Nanobody design against a Luteimonas ASCH domain

An arginine, set between an aspartate and a tryptophan in a loop, was the most distinctive residue of the site. The target was an ASCH domain-containing protein from an unclassified Luteimonas, and the binder was a 120-residue nanobody. All structures and changes in binding were computed, and none was confirmed by measurement.

Target sequence: MIPTLEFDNPIFHPGRNTTIRRGDRWHPVPQVRLRLRDGSLSPPTALETALKKFSDLSQSDIAFEHDPKCRSLAGLLREMQRIYPGFDPGEDITVCHFNV

Starting nanobody: QVKLQQSGGGLVQPGGSLRLSCAASESIFVVNNLGWYRQAPGNQRELVATIDSKRRTNYADSVKGRFTISRDNAKNTVYLQMNNLEPGDTAVYYCNLGREVSRGPERHYWGQGTQVTVSS

In silico complex, binder last:
Amino acid sequence: MIPTLEFDNPIFHPGRNTTIRRGDRWHPVPQVRLRLRDGSLSPPTALETALKKFSDLSQSDIAFEHDPKCRSLAGLLREMQRIYPGFDPGEDITVCHFNV
Amino acid sequence: QVKLQQSGGGLVQPGGSLRLSCAASESIFVVNNLGWYRQAPGNQRELVATIDSKRRTNYADSVKGRFTISRDNAKNTVYLQMNNLEPGDTAVYYCNLGREVSRGPERHYWGQGTQVTVSS
Repeated sequence: MIPTLEFDNPIFHPGRNTTIRRGDRWHPVPQVRLRLRDGSLSPPTALETALKKFSDLSQSDIAFEHDPKCRSLAGLLREMQRIYPGFDPGEDITVCHFNV
Repeated sequence: QVKLQQSGGGLVQPGGSLRLSCAASESIFVVNNLGWYRQAPGNQRELVATIDSKRRTNYADSVKGRFTISRDNAKNTVYLQMNNLEPGDTAVYYCNLGREVSRGPERHYWGQGTQVTVSS
């Protein structure tokens, strides 16, 4: 079964999109169905994943973040700390890429 | 909605064994974390065992060496093998599914509970 990848704000730009998830549960996951804004599920969608420390992220890792606030490292850290209480930049995260 | 259906409890004598099962209505595949908790009357629900999406396990000290958690993702089922049971293991056992639906803390879903009674 293909897992569903959901978003609080499922707004995507055409082409490559990125989302950062705490921990390693999404790595490796080769395919997902995206929960779309209308509540429907996408067809099976390839997911490219990489596991790294948050502190090891580069700007190129997040250039295609689907949320504009998260396209800078400072903005992304702020959002991760808001979403995950106690989030530490030394933690593992999964960089997830998908195409829309 | 995720539903968890438990089975396998009952009455057993001290030193005996039971295997608890918990089947999910949707895949517990790859991204879901699973656990077993128990609650005796008048007590708080306590952690017994966990198994994460990478099959890493943790056990309460009181059950280490006697209990084994496992998952069968193809059958959407998590198991608790309980050996060398003691009267102190008497409780209602609950399976738990920890699911990240969107970016954020896990959402937790609970099974209906299965009575385990260890009595001579």

Numbering ran sequentially along each chain, without an antibody scheme. At the start, the binder's CDR1 loop rested against target M1 and P3. In CDR3, E100 formed a salt bridge with the arginine, target R25, while residues 101 to 103 lay along target E6, F7 and I83. Each mutant was made from the working design, the best so far, and replaced it only if predicted to bind better.

1. The first mutant combined G98L, S102D and G104H in CDR3. G98 had no steady contact, S102 lay against target F7, and G104 grazed target I83. Given these mutations, it was expected to fall short of the starting design. D102 hydrogen-bonded to target H66 and the backbone of E6 and D8, but E100 lost its salt bridge to target R25. The larger residues replacing the glycines made little contact and may have distorted the loop.

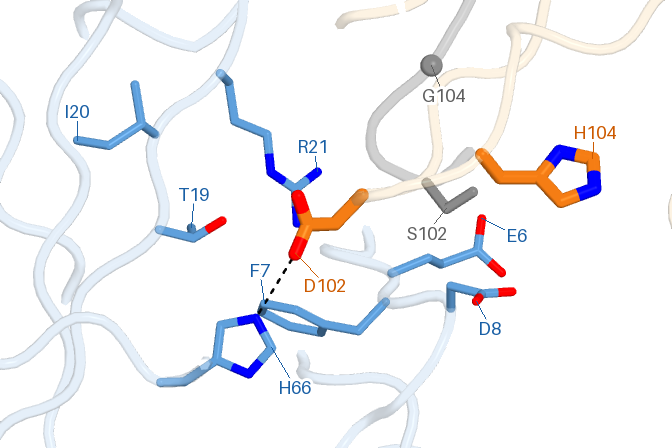
S102D and G104H near target F7, D8 and H66, with old side chains gray, new ones orange and target residues blue. Dashes in these pictures mark polar contacts in a single prediction; only those that persist from model to model count as bonds in the text.

2. F29E replaced a CDR1 phenylalanine that had no steady target contact. Once it was introduced, the nanobody became a tighter binder in the prediction, and this became the working design. E29 only brushed target P3, and binder R103 gained contact with target C70. These small changes did not clearly explain the gain.

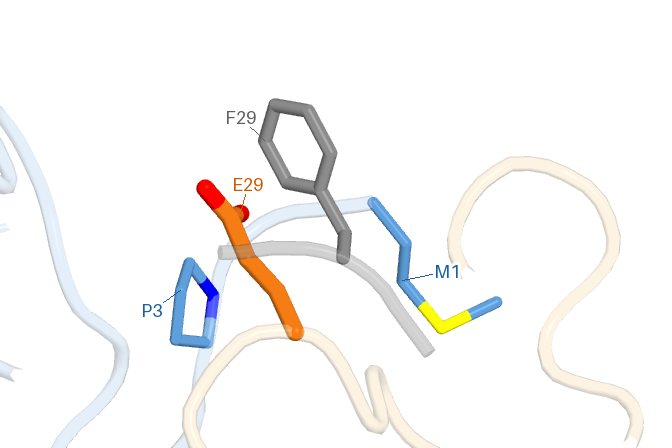
F29E beside target M1 and P3.

3. V30S changed a CDR1 valine that sat against target P3 and W26, its backbone hydrogen-bonded to R25. From what the model said, the mutation likely diminished binding greatly. No reliable bound arrangement emerged. A hydroxyl probably suited this nonpolar patch of proline and tryptophan poorly.

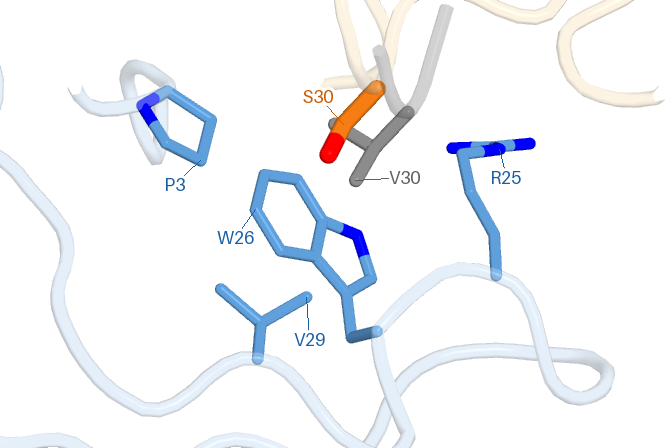
V30S among target P3, R25, W26 and V29.

4. N32D, E100D and S102D came together. N32 touched target R25, E100 bonded to R25 and W26, and S102 lay on F7 with backbone bonds to E6 and D8. The mutant was expected to surpass the working design, and all three mutations were kept. D32 stayed against target R25, D100 formed salt bridges with R21 and R25, and D102 hydrogen-bonded to H66. Short acidic side chains plausibly suited this arginine-rich surface, though none could be credited alone.

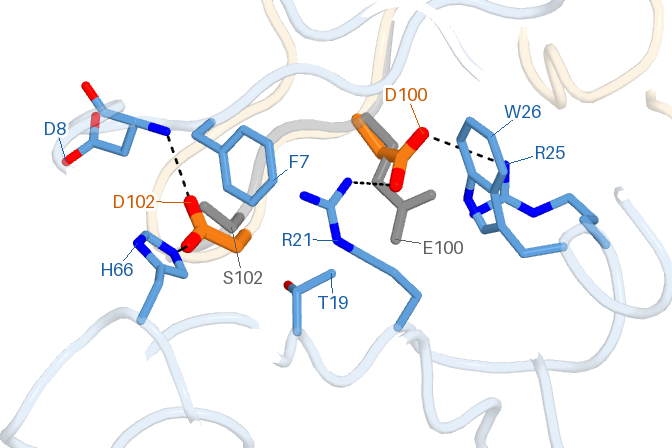
S102D and E100D with target R21, R25, W26 and H66.

5. D32Y and D102F put aromatic rings where one aspartate touched target R25 and the other met F7, D8 and H66. With both introduced, the nanobody was predicted to become a much weaker binder. The model could not place it with confidence. Either ring might have crowded the site, and both removed negative charge near target arginines.

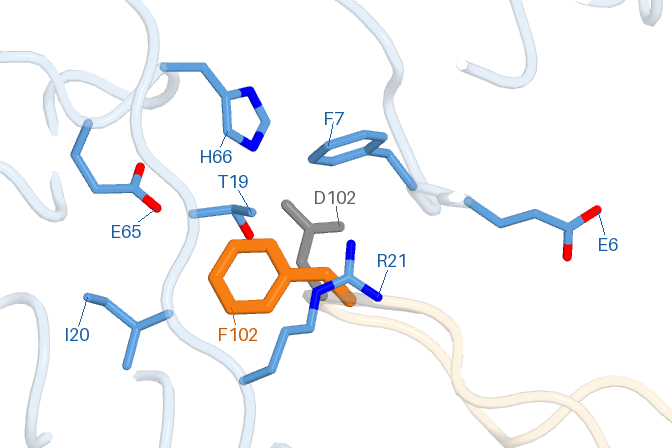
D102F near target F7, R21 and H66.

6. D32N and D102S restored starting residues at those same contacts, alongside R103G. R103 had formed salt bridges with target E65 and D67 and lain against D8, C70, E79 and I83. According to the model, the set likely reduced binding sharply. N32 still touched target R25, but S102 lacked the bond to H66, and G103 kept only a backbone bond to R82. The loss of so many side-chain interactions was the likely cause.

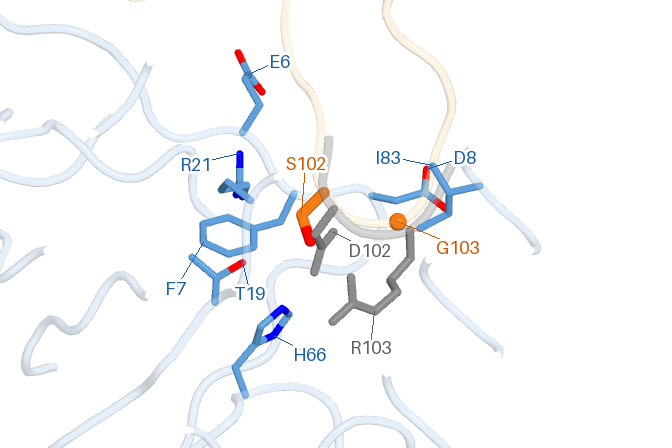
D102S and R103G with target F7, H66 and I83.

7. R99Q, G104S and H108Q all fell in CDR3. R99 touched target T4 and paired with E6 but sat near the like-charged R35; G104 skimmed D8 and I83; H108 had no steady contact. This mutant was expected to outdo the working design and took its place. Q99 lay against target E6, S104 settled on D8, and Q108 stayed clear. Relief of repulsion from R35 may have outweighed the lost salt bridge, although the mutations were not separated.

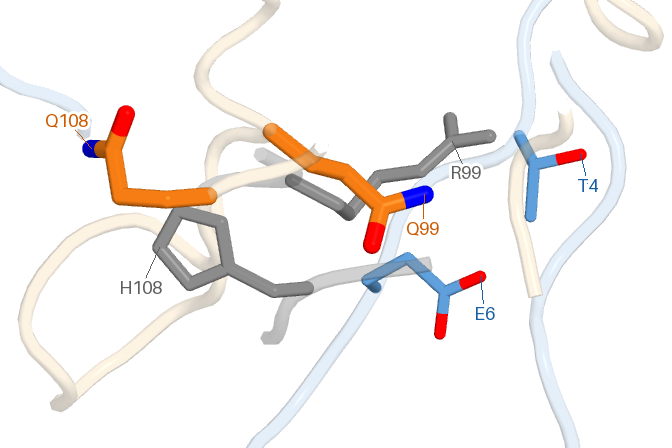
R99Q and H108Q, with target T4 and E6.

8. E29P and R107K altered a CDR1 contact with target P3 and a CDR3 salt bridge to target E6. Once they were made, predicted binding became far weaker. Neither new residue held a steady contact, and binder V30 and D32 left target W26 and R25. Proline may have reshaped CDR1, while lysine, despite its charge, did not reproduce the arginine's pairing.

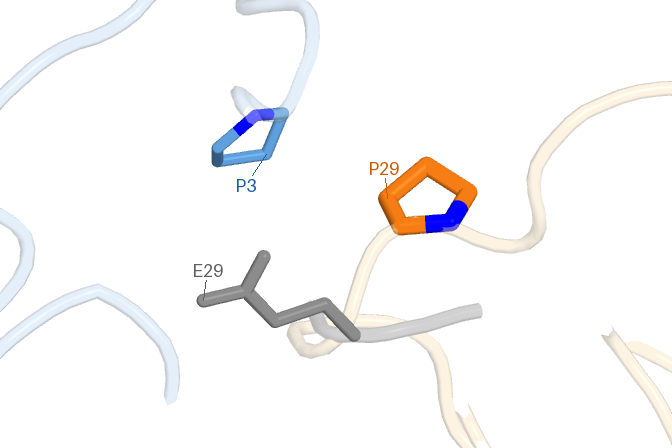
E29P near target P3, with the old binder laid onto the new pose.

9. S27D, G98Y and D102A were combined. S27 touched target M1 and G98 grazed R25, while D102 paired with R21 and hydrogen-bonded to T19 and H66. The model suggested that these mutations greatly diminished binding. D27 and Y98 made much the same contacts as their predecessors. A102 kept the backbone bonds to target E6 and D8 but lost the polar side-chain network, a plausible source of the decline.

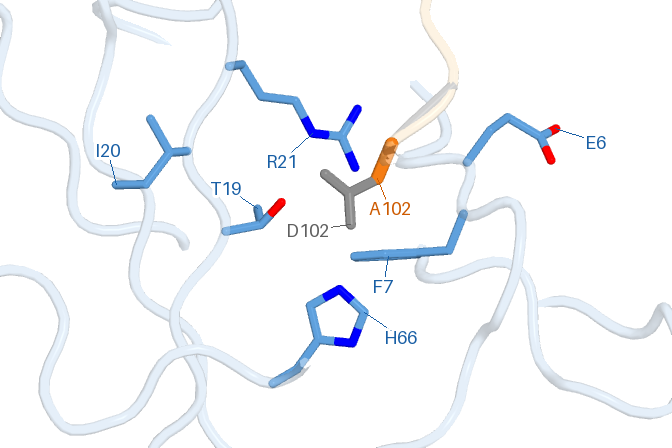
D102A among target T19, R21 and H66.

10. E29S, V30Y and S104H changed residues resting on target P3, on P3 and W26, and on D8, respectively. The mutant was expected to bind less well than the working design. S29 lost its contact, Y30 kept the valine's partners and added target V29, and H104 remained on D8. The ring found room, but its extra contact apparently did not offset the costs of the set.

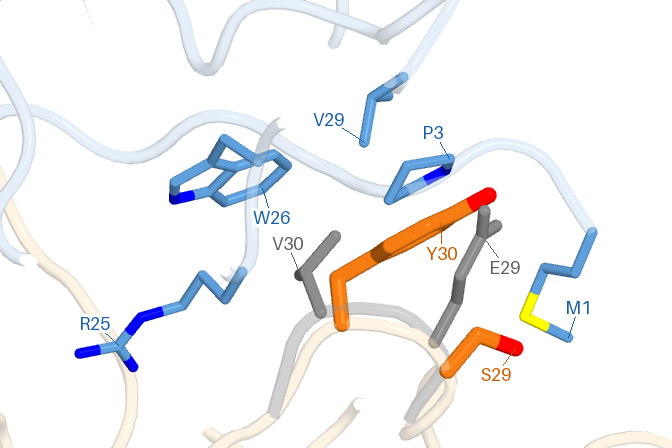
V30Y and E29S near target P3, W26 and V29.

11. D100G and R103S removed two CDR3 charges. D100 had engaged target R21, R25 and W26, and R103 had paired with D67 and E79 while lying on C70 and I83. With these changes, the nanobody became a far weaker binder in the model. No dependable pose was found, perhaps because the loop lost its hold on both basic and acidic patches.

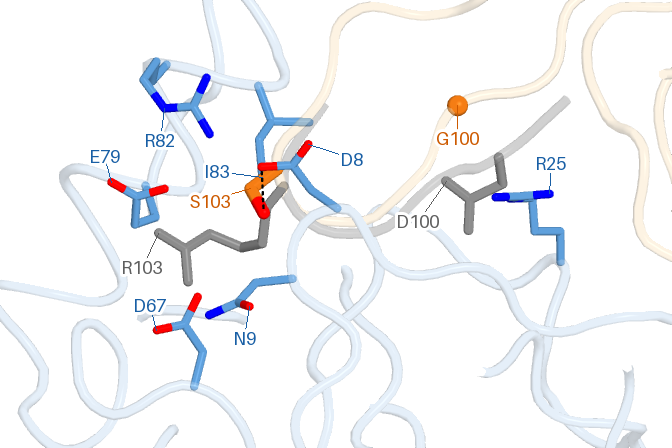
R103S and D100G with target R25, D67, E79 and I83.

12. D100P changed the same aspartate, and V101W enlarged a valine lying along target E6, F7 and D8. By the model's account, the pair likely cut binding severely. P100 touched only target R25, W101 touched only E6, and binder D102 lost its backbone bonds to E6 and D8. Rigidity or bulk probably pushed CDR3 out of its strand-like pairing, on top of the lost charge.

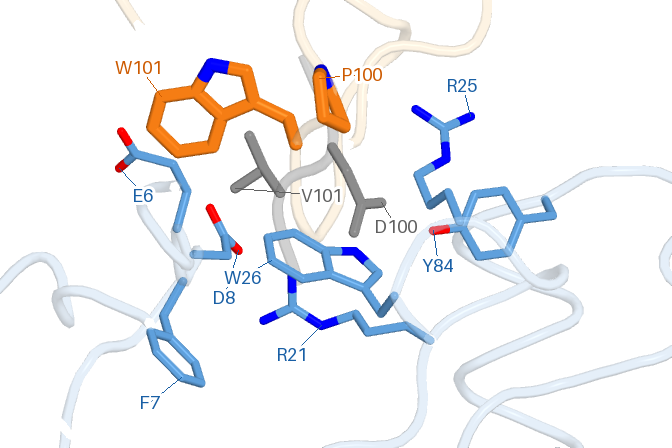
V101W and D100P near target E6, F7, R21 and R25.

13. R103F alone replaced the arginine that paired with target D67 and E79 and rested on C70 and I83. Given this mutation, the mutant was expected to trail the working design. F103 kept contact with target C70, E79 and I83 but could form no salt bridges. This suggested that positive charge contributed something beyond nonpolar contact.

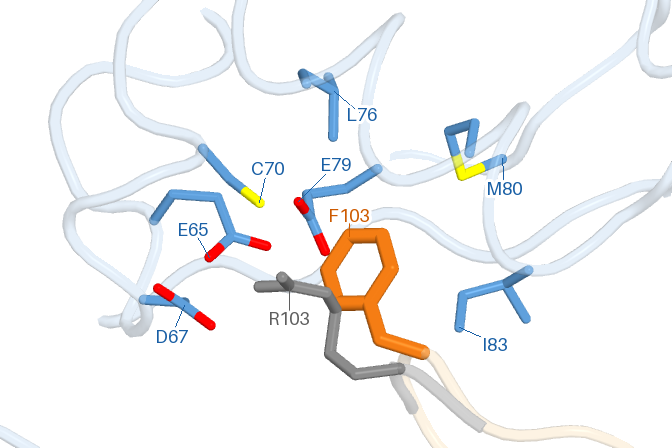
R103F among target D67, C70, E79 and I83.

14. E29D and V30A shortened CDR1 side chains that both touched target P3, with V30 also against W26. Once they were introduced, predicted binding became tighter, and both were carried forward. D29 stayed on target P3, A30 lay against R25 and W26, and binder S27 gained contact with P3. The shorter pair may have let the loop sit closer, with alanine preserving the nonpolar character that serine lacked.

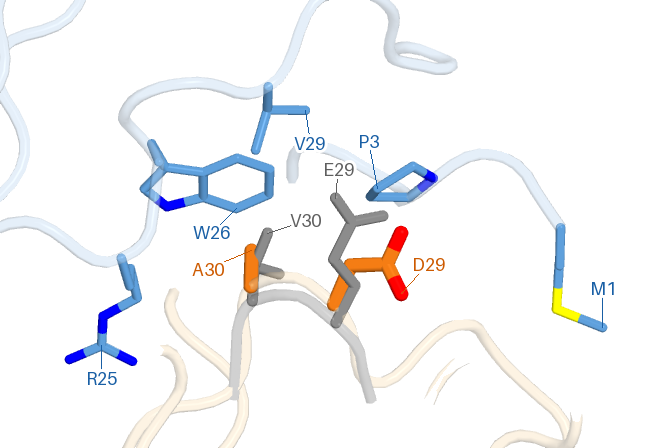
V30A and E29D beside target P3, R25 and W26.

15. R55Y in CDR2 accompanied G98L and S104Y. R55 had no steady contact, G98 brushed target R25, and S104 rested on D8. From the model, these mutations likely weakened binding greatly. Y55 and L98 made no lasting contact, and Y104 stayed on target D8. The contacts did not explain the drop, though bulk at 98 or 104 had accompanied earlier predicted losses.

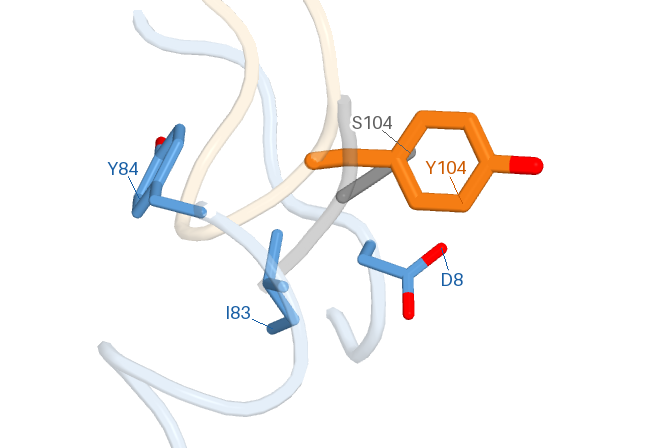
S104Y near target D8, I83 and Y84.

16. D32Y, now alone, replaced an aspartate that formed a salt bridge with target R25 while lying near D24. The mutant was expected to fall far short of the working design. Y32 only grazed R25, and CDR1 shifted, with binder E26 losing its salt bridge to target R35. A small acid seemed to fit beside R25 much better than a ring, despite the neighbouring negative charge.

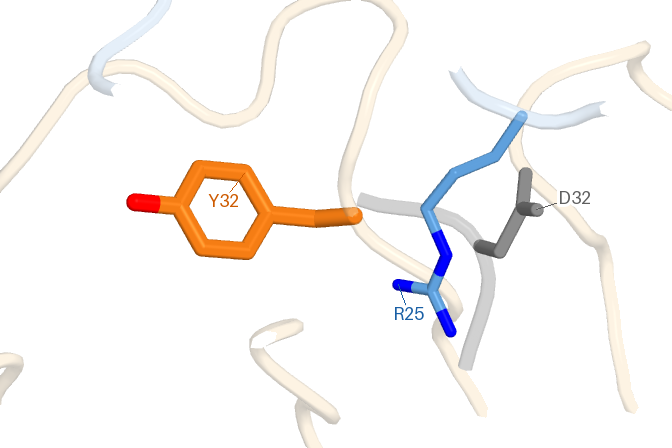
D32Y beside target R25, with the old binder laid onto the new pose.

17. A30G and D100S changed residues that both contacted target R25 and W26, with D100 also paired to R21. With them in place, the nanobody was predicted to be a much weaker binder. G30 merely skimmed target P3, S100 hydrogen-bonded to R21 and W26, and binder D32 left R25. Probably the methyl group was missed, or neutral hydrogen bonds could not replace a salt bridge, or both.

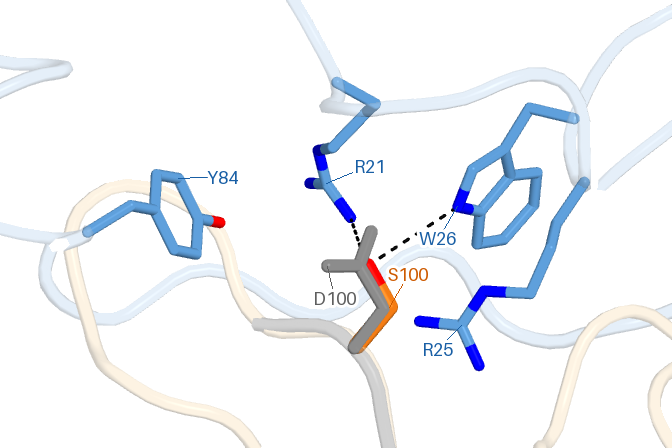
D100S with target R21, R25 and W26.

18. D102P and R103L replaced the aspartate bonded to target T19, R21, H66 and the E6 and D8 backbone, and the arginine resting on C70 and I83. The model indicated that they likely diminished binding greatly. It found no convincing pose. Proline lacks both a carboxylate and a backbone NH, so it may have broken that network, while leucine removed another charge.

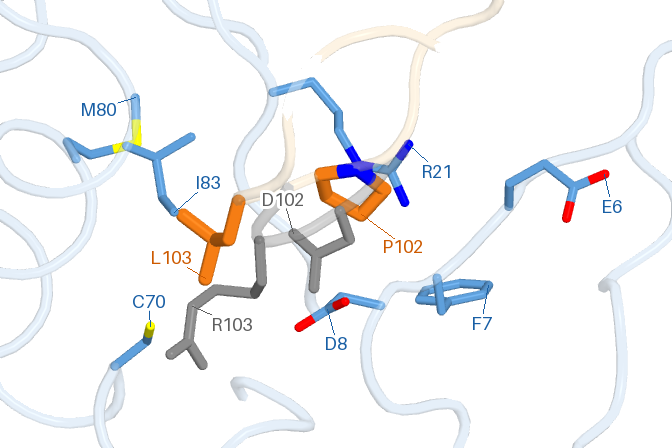
D102P and R103L near target F7, R21, C70 and I83.

The best design was mutant 14, which carried F29D, V30A, N32D, R99Q, E100D, S102D, G104S and H108Q relative to the start. It was predicted to bind far better than the starting nanobody, with a confidently modelled interface.

Final nanobody: QVKLQQSGGGLVQPGGSLRLSCAASESIDAVDNLGWYRQAPGNQRELVATIDSKRRTNYADSVKGRFTISRDNAKNTVYLQMNNLEPGDTAVYYCNLGQDVDRSPERQYWGQGTQVTVSS

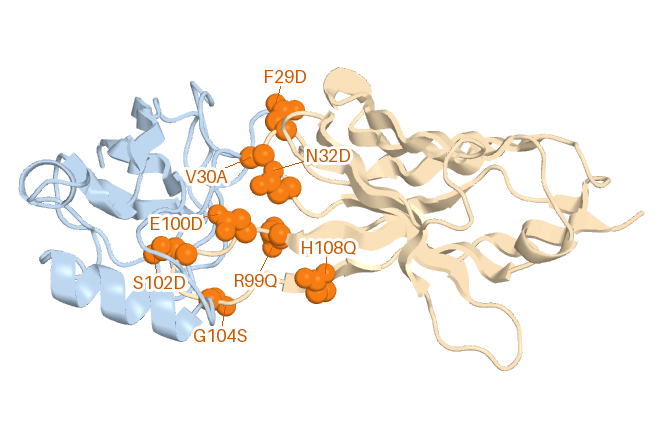
The whole final complex, with the target pale blue, the binder pale orange and side chains differing from the start as orange spheres.

The predictions favored short acids facing the target's arginines: binder D32 against R25, D100 between R21 and R25, and D102 reaching R21, T19 and H66. They also favored backbone pairing of D102 with target E6 and D8, with valine beside it at 101. Arginine was preferred at binder 103, against target C70 and I83, although its salt bridges were absent from the final model. Binder R107 paired with target E6, and neutral Q99 avoided a clash of charge with target R35. In CDR1, the predictions favored an acid at 29 and a small nonpolar side chain at 30 against target W26.

The clearest things to avoid, each tested alone, were serine at binder 30, tyrosine at 32 and phenylalanine at 103. Removing the acid at 100 or 102, adding bulk at 98, 101 or 104, and placing proline in the contact loops were also disfavored in the predictions, but only ever in combination with other mutations.